Edits to a minibinder against an imm11 family protein

The target is an imm11 family protein from Clostridium, possibly one domain of it.

Target sequence: MKVWELDSDANNYDNVTLSNESDWDKLMAYGFHGKSIKDTWMPFCVEEIESIRKGDNPGFFGSSPVFSRKAVKVLKKYLDNNTEILPLMYRKKNHFSKEEYFVINVINLIDCIDYERAEVKRFKNSDEILRFIKYAFKSEVIKNEHIFKIPELKGRVFVSEEFRQRVMDKDLKGFKFELVWDSQLK

Starting binder sequence: MKFNLGDLTDSKVFIFVKVTLYYYERSSNVKLALKLLKIIQNNYKGDDEDAKIVKKLIKKIIKKLEKKGGDKEEIIKILKEILKEFEDD

Structure prediction before any mutation:
Amino acid sequence: MKVWELDSDANNYDNVTLSNESDWDKLMAYGFHGKSIKDTWMPFCVEEIESIRKGDNPGFFGSSPVFSRKAVKVLKKYLDNNTEILPLMYRKKNHFSKEEYFVINVINLIDCIDYERAEVKRFKNSDEILRFIKYAFKSEVIKNEHIFKIPELKGRVFVSEEFRQRVMDKDLKGFKFELVWDSQLK
Amino acid sequence: MKFNLGDLTDSKVFIFVKVTLYYYERSSNVKLALKLLKIIQNNYKGDDEDAKIVKKLIKKIIKKLEKKGGDKEEIIKILKEILKEFEDD
């Protein structure tokens, strides 16, 4: 069993930012900490930072992925019931659309870290985890999970090998996967 | 639902600095960097020795960004220095 950290291929594909700097307070206040926010969501206006190459997972805030309409459609079976698909107001030149890009709010928050084998680094002044030195997961807890967050690092998104293979098989662009754990390696 | 930013914990400050670094490296957007750093300055209430160091470095960046002559590489270096202040060694 493999667990991958989901990220953007931010150096090779387009990234987006908020068009209105005043919206950063509101975006940060949502937090994206595994809780439902769909009932209060207001689409933010976003635009590209650079024009490198159009992708299906542009770099954004970092606590929540942004998927293209194509990616949402292709990955729907993994996203349903595990995420909220929240529209953005995408602006490019003379074009505005709520149908191009979506924030993927992962609400599937799973307590699945094997602390007997995991190693962490914490903040100096709190018990909060800054990063994992070594990831370890409880296989039985996550065996049927395809996209999820962990309580220890709510800004990170983890995916299954099946999710990763779907991205590759359907030729989605702009995704980056880091292997963080393999249950067969020890 | 009301959007409440509240007092910033160490982890929220760490995230805001990472976001500032991310966009500043890619765009050199001084206005955005100032906005994000001023949010930290106004809402980070920590008073311990490490928090005082972080606040001093944030104030230094804000001053450099407000004055013409701030070097992009120098600003990036200080942002990375702030991130290191949150680590245990």

The structures and binding effects described here are computed predictions, and none has been measured.

1. Q: In binder helix 4, the backbone of E85 hydrogen-bonds to target K124. What does E85->F do? A: Computed binding stays about level, and the starting design remains the running best. F85 only grazes K124. Elsewhere, binder N29 gains a hydrogen bond to target E21 as binder K31 leaves it, which may help even things out.

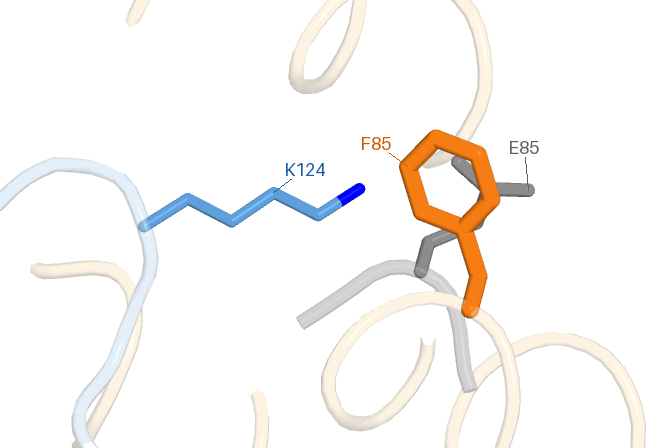
E85->F beside target K124, with the old side chain gray, the new one orange and target residues blue. The close-ups each come from a single predicted structure, whose polar contacts are dashed; some don't hold up in repeat predictions, and the text doesn't count them.

2. Q: Binder Y22 hydrogen-bonds to target N15, K35 forms a salt bridge with target D25, and F86 rests on target F123 while bonding backbone to backbone with K124. What follows from Y22->Q, K35->N and F86->G? A: Computed binding goes down sharply, and the mutant cannot be placed reliably on the target. Losing aromatic rings from both helix 1 and helix 4 is a plausible cause, though the edits cannot be separated.

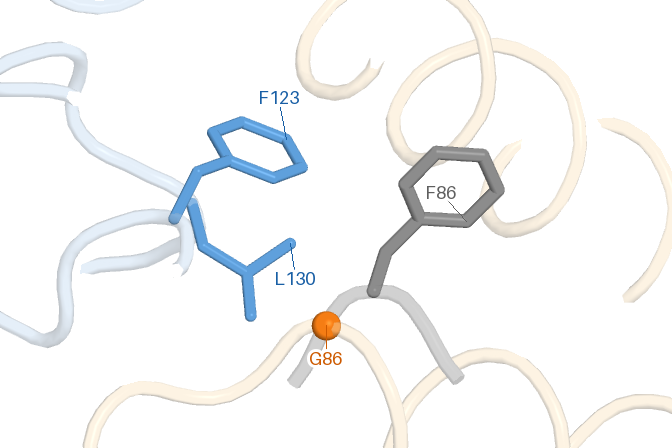
F86->G with target F123 and L130.

3. Q: The binder's last residue, D89, makes a salt bridge with target K121. How does the longer acid of D89->E fare? A: There is no real change in computed binding. E89 hardly reaches K121, while binder K31 gains a salt bridge with target E21. The terminal ion pair appears replaceable.

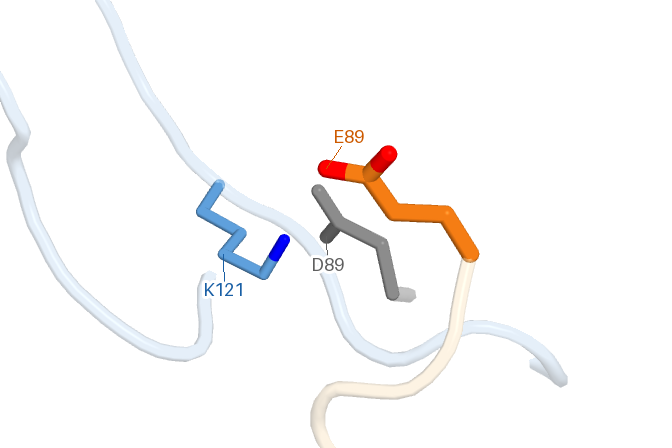
D89->E beside target K121.

4. Q: Binder N4 brushes target A29, and D10 brushes target F123 and N125. In helix 1, F16 lies against target M28, while Y23 touches target T17, W24 and I49 and hydrogen-bonds to the V16 backbone. What of N4->S, D10->E, F16->R and Y23->W? A: Computed binding goes down. Yet E10 bonds to target N125, and W23 spreads onto target N15, G59 and F60. S4 loses touch, R16 stays on M28, and binder V19 leaves W24. The bulky indole may crowd its neighbor, or a charge may suit M28 poorly.

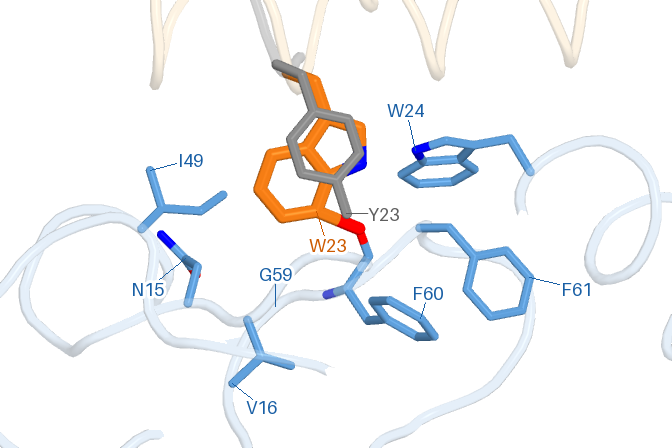
Y23->W among target N15, V16, W24, I49, G59, F60 and F61.

5. Q: Binder M1 touches target T40, L36 in helix 2 sits against target W24, and F86 meets target F123 and K124. Where do M1->F, L36->P and F86->W lead? A: To a steep drop in computed binding, with no dependable bound arrangement. Proline tends to break helices, and tryptophan may not fit where F86 does. Either could be responsible.

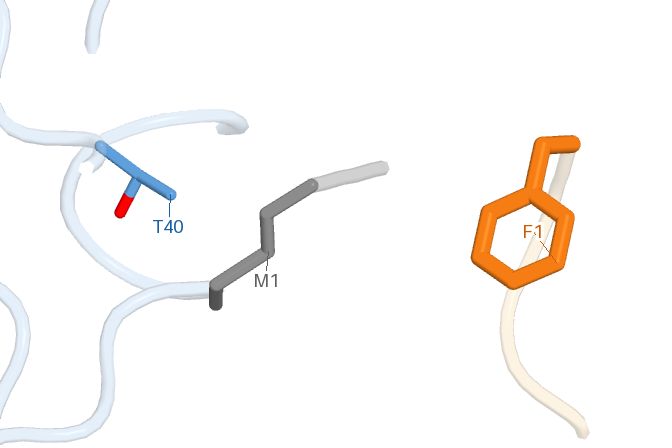
M1->F near target T40, with the mutant overlaid on the earlier design's pose.

6. Q: Binder Y23 contacts target V16, T17, W24 and I49, L36 also contacts W24, and D50 in helix 3 pairs with target K124. What happens with Y23->V, L36->M and D50->V? A: Computed binding holds about steady. V23 lies against target W24 and F61, M36 stays on W24, and V50 merely skims K124. Binder Y22 switches its hydrogen bond from target N15 to S8. Preserved nonpolar cover on W24 may explain the tolerance.

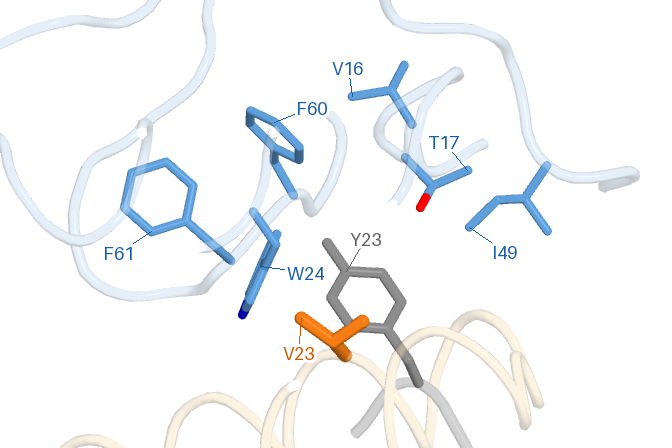
Y23->V with target V16, T17, W24, I49, F60 and F61.

7. Q: Along binder helix 1, F16 covers target M28, Y22 bonds to target N15, and S27 just reaches target I49. What is the effect of F16->K, Y22->N and S27->I? A: Computed binding goes far down, and the mutant's position is uncertain. Two rings have become polar side chains, presumably stripping nonpolar surface from this helix.

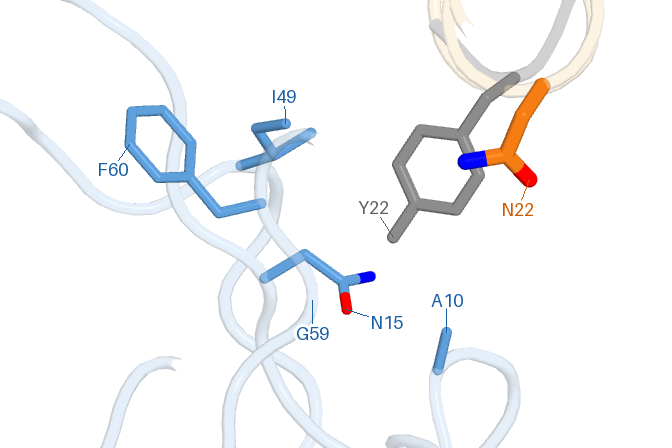
Y22->N with target A10, N15, I49, G59 and F60.

8. Q: Binder Y23 sits by target V16, T17, W24 and I49, K35 pairs with target D25, and E87 in the tail lies along target K121 and L130. What do Y23->A, K35->F and E87->R bring? A: Computed binding is roughly unchanged, but the binder takes a different pose. F35 meets target M28, while A23 and R87 only skim target E21 and N11, respectively. This mutant therefore says little about what the original pose tolerates.

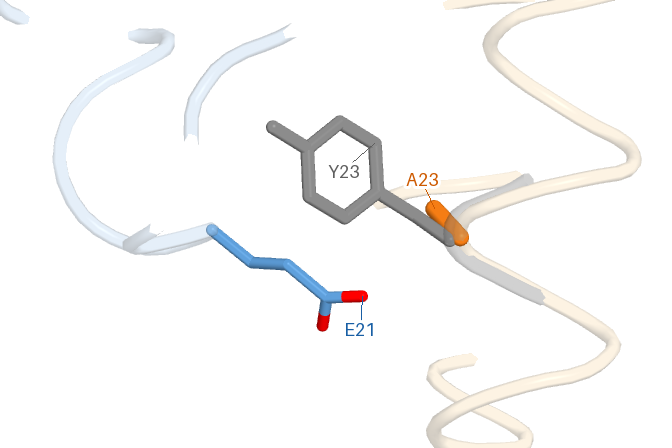
Y23->A near target E21, with the old binder overlaid on the new pose.

9. Q: Binder D71 lies in a loop and has no lasting contact with the target. What comes of D71->S? A: Computed binding goes up, and this mutant becomes the running best. S71 also stays clear of the target, although binder Y23 now touches target F60. An indirect effect through the loop is possible, but the contacts do not explain the gain.

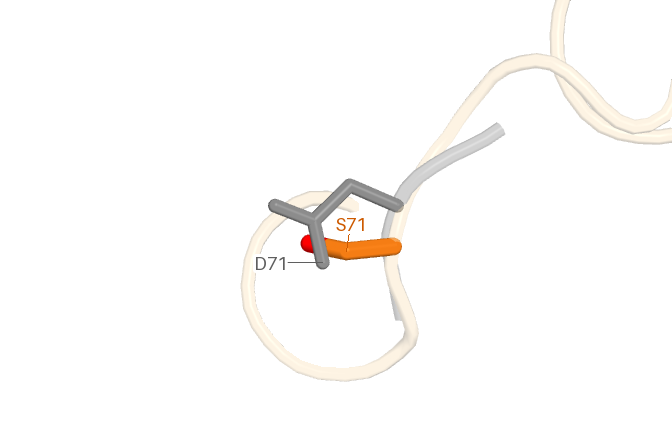
D71->S, with no target residue near enough to be drawn.

10. Q: In the running best, binder F3 rests on target K26, A29 and Y30. Y22 touches target A10 and G59 and bonds to N15, and D50 pairs with target K124. How do F3->D, Y22->T and D50->E turn out? A: Computed binding goes down heavily. E50 keeps the salt bridge, but D3 and T22 both disengage, and helix 2 loses contacts with target E21 and D25. The missing rings are the likelier cause.

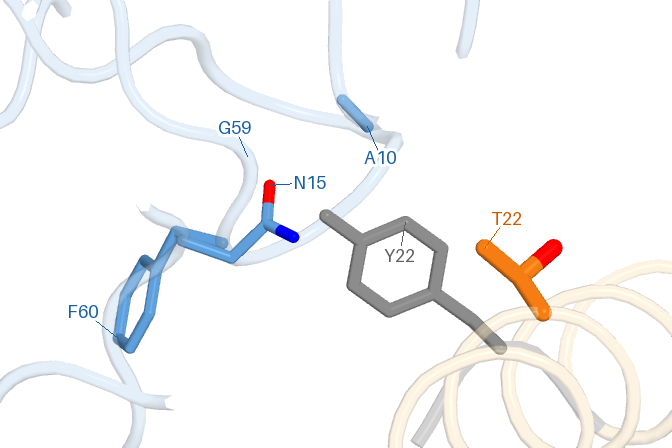
Y22->T with target A10, N15, G59 and F60.

11. Q: Binder R26 in helix 1 hydrogen-bonds to target N11, I39 in helix 2 leans on target D25, and F86 leans on target F123. What about R26->L, I39->G and F86->N? A: The fall in computed binding is large, and no trustworthy pose emerges. Leucine cannot make arginine's hydrogen bond, glycine may loosen the helix, and asparagine lacks a ring. Any of these could contribute.

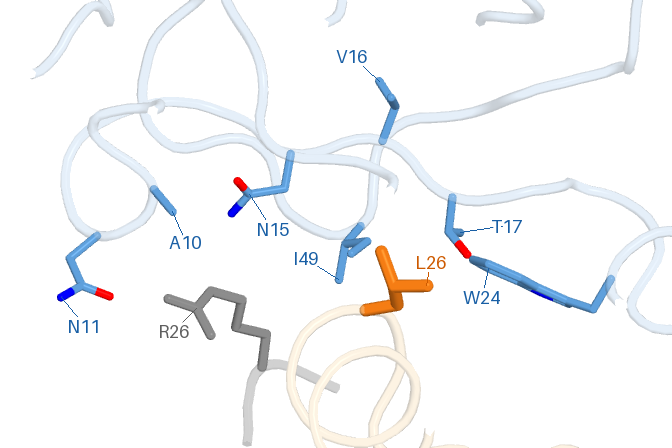
R26->L with target A10, N11, N15, V16, T17, W24 and I49, the mutant overlaid on the earlier design's pose.

12. Q: Binder M1 grazes target M42, V19 in helix 1 nestles against target W24, M28 and F61, and D50 pairs with target K124. What results from M1->L, V19->W and D50->T? A: Computed binding scarcely moves. L1 reaches target T40, and W19 keeps the valine's partners while adding target G62 and a hydrogen bond to the F61 backbone. However, T50 gives up the salt bridge and binder R26 loses its bond to target N11, so gains and losses may cancel.

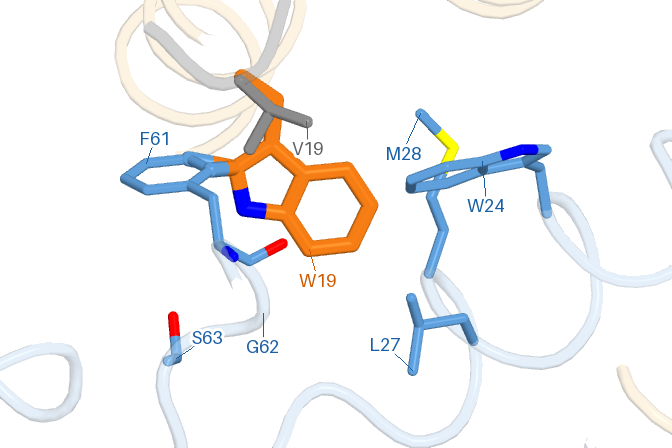
V19->W among target W24, L27, M28, F61, G62 and S63.

13. Q: Binder M1 lightly touches target M42, as D10 does target F123 and N125. Y22 engages target A10, N15 and G59, and D50 engages target K124. What do M1->E, D10->M, Y22->V and D50->N do together? A: Computed binding goes down a long way, leaving the pose unresolved. Earlier mutants lose the D50 salt bridge without harm, whereas each one so far lacking the ring at 22 fares badly. That makes Y22->V the main suspect.

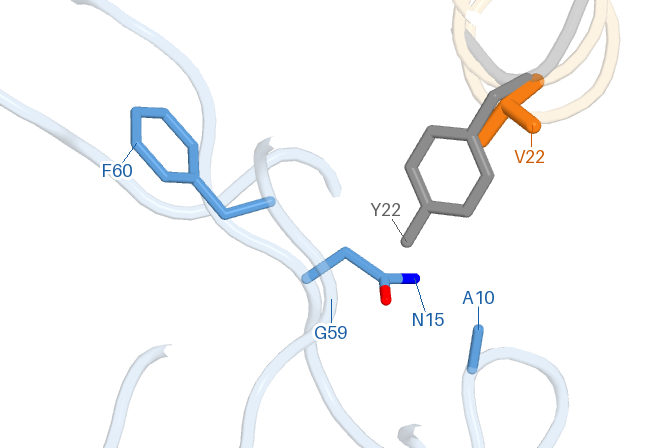
Y22->V with target A10, N15, G59 and F60, the mutant overlaid on the earlier design's pose.

14. Q: Binder F3 lies on target K26, A29 and Y30, F16 lies on target M28, and N29 brushes target E21. E87 touches target L130 and pairs with R131. How do F3->D, F16->M, N29->Y and E87->Y fare? A: Down goes computed binding. Y29 gains a hydrogen bond to E21, and Y87 meets target K121 and L130 but forfeits the salt bridge. D3 detaches, M16 hardly reaches M28, and binder L5 leaves it too. Uncovering that methionine may outweigh the additions.

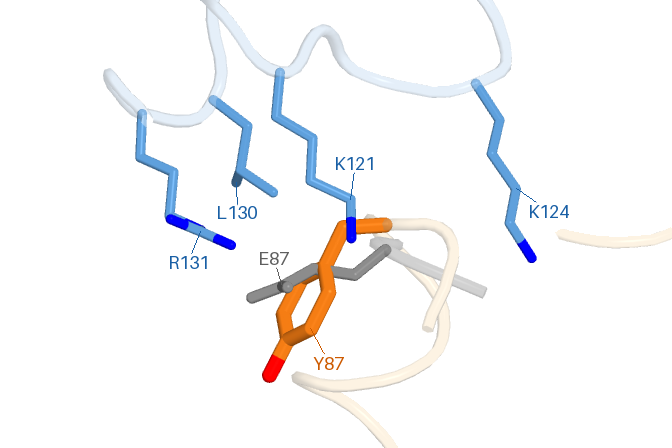
E87->Y with target K121, K124, L130 and R131.

15. Q: In binder helix 2, L32 touches target E21 and W24, L36 touches W24, and I39 touches target D25. D50 pairs with target K124. What follows L32->F, L36->W, I39->V and D50->R? A: Computed binding goes down, and the pose shifts. F32 and W36 both contact W24, and W36 adds target M28, but V39 and R50 lose touch. Binder V19 also leaves target F61. The larger rings may displace the binder, and R50 may be repelled by K124.

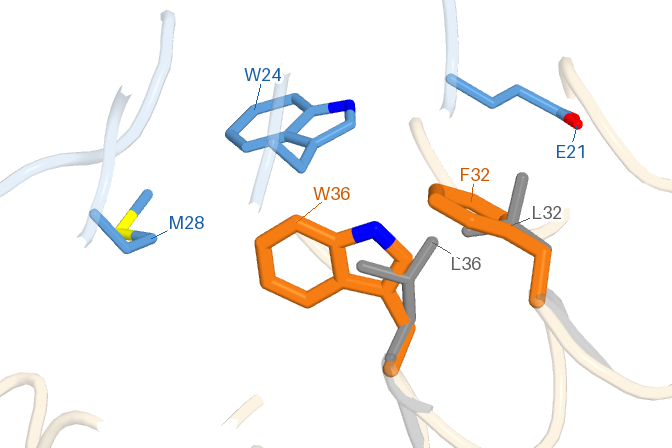
L32->F and L36->W with target E21, W24 and M28, the old binder overlaid on the new pose.

16. Q: Binder F3 contacts target K26, A29 and Y30, I15 skims target S63, and D88 touches target K124. Y23 lies against target T17, W24, I49 and F60 and bonds to the V16 and F60 backbones. What of F3->Y, I15->M, Y23->Q and D88->E? A: Computed binding goes up, making this the running best. Q23 keeps both backbone bonds and the W24 contact, and adds a hydrogen bond to T17. E88 lies along target K121 and R122, pairing backbone to backbone with R122. Y3 and M15 touch the target only lightly. The new hydrogen bonds are a plausible reason, though no edit is isolated.

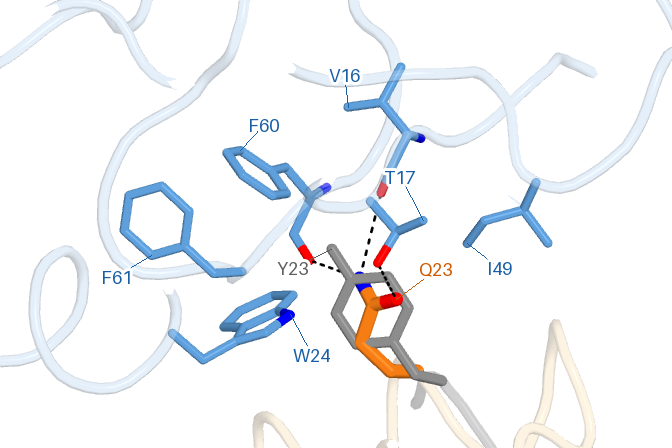
Y23->Q among target V16, T17, W24, I49, F60 and F61.

17. Q: Binder R26 now rests on target A10 and N15, I39 grazes target D25, and D48 grazes target N125. F86 holds target F123 and the K124 backbone. What happens with R26->Y, I39->M, D48->L and F86->I? A: Computed binding goes down steeply, and the binder sits differently. Of the edited residues only M39 keeps a contact, with target M28. Every mutant that replaces F86 or R26 fares badly, suggesting that they help set the pose, although neither is ever changed alone.

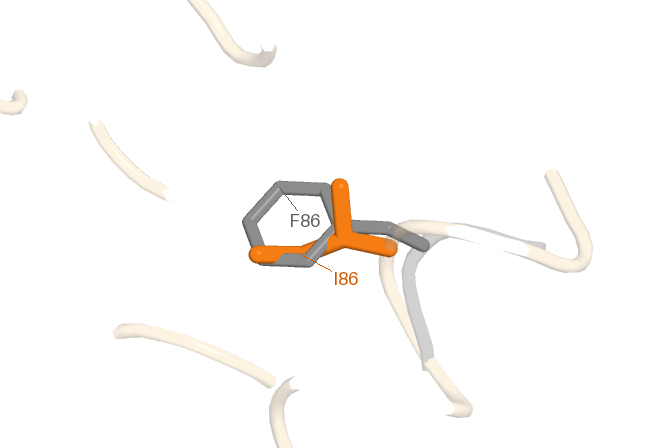
F86->I, with the old binder overlaid on the new pose and no target residue near enough to be drawn.

18. Q: Binder V19 touches target W24, M28 and F61, Y22 lies on target G59 and F60, and G46 is in a loop without steady contacts. Where do V19->T, Y22->F and G46->K lead? A: Computed binding goes up, and the mutant takes over as the running best. T19 stays on W24 and F61 and hydrogen-bonds to the F61 backbone. F22 extends to target A10 and N15, binder R26 regains its bond to target N11, and K46 stays off the target. The ring at 22 seems to matter more than its hydroxyl, though credit cannot be divided among the edits.

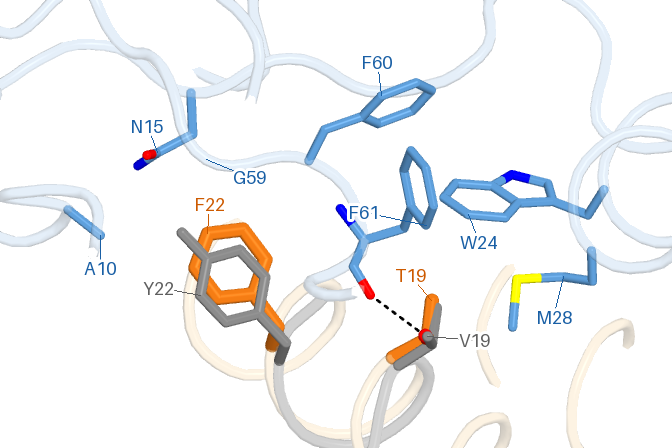
Y22->F and V19->T with target A10, N15, W24, M28, G59, F60 and F61.

This last mutant is the overall best, with computed binding far above the start and a confidently predicted interface. It carries F3->Y, I15->M, V19->T, Y22->F, Y23->Q, G46->K, D71->S and D88->E.

Final binder sequence: MKYNLGDLTDSKVFMFVKTTLFQYERSSNVKLALKLLKIIQNNYKKDDEDAKIVKKLIKKIIKKLEKKGGSKEEIIKILKEILKEFEED

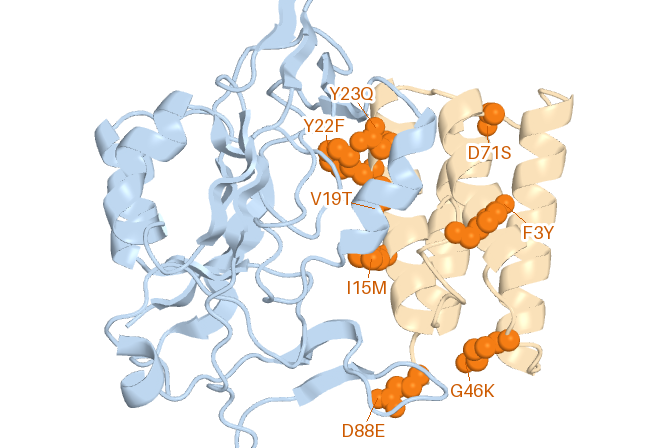
The whole final complex, with the target pale blue, the binder pale orange and side chains that differ from the start as orange spheres.

What does this target want from a binder? Most edits come in groups, so these preferences are inferred. In helix 1, the predictions favor an aromatic ring at 22 against target A10, N15, G59 and F60, and phenylalanine at 16 over target M28. They also favor hydrogen-bonding side chains nearby: threonine at 19 for the target's F61 backbone, glutamine at 23 for its T17 and the V16 and F60 backbones, and arginine at 26 for its N11. In helix 2, leucines at 32 and 36 suit target W24, with isoleucine at 39 beside target D25.

Around target F123, the predictions favor keeping binder F86. Binder F14 and S11 also lie there but are untested. An acidic tail suits this basic region, with binder E87 pairing with target R131 and E88 running along the target's R122 backbone, although the salt bridges from binder D50 and D89 appear dispensable. Away from the interface, serine is favored at 71 for reasons that remain unclear.

The predictions argue against removing the ring at 22, replacing F16, R26 or F86, placing aspartate at 3, and putting proline, glycine or a pair of bulky rings on the contact face of helix 2.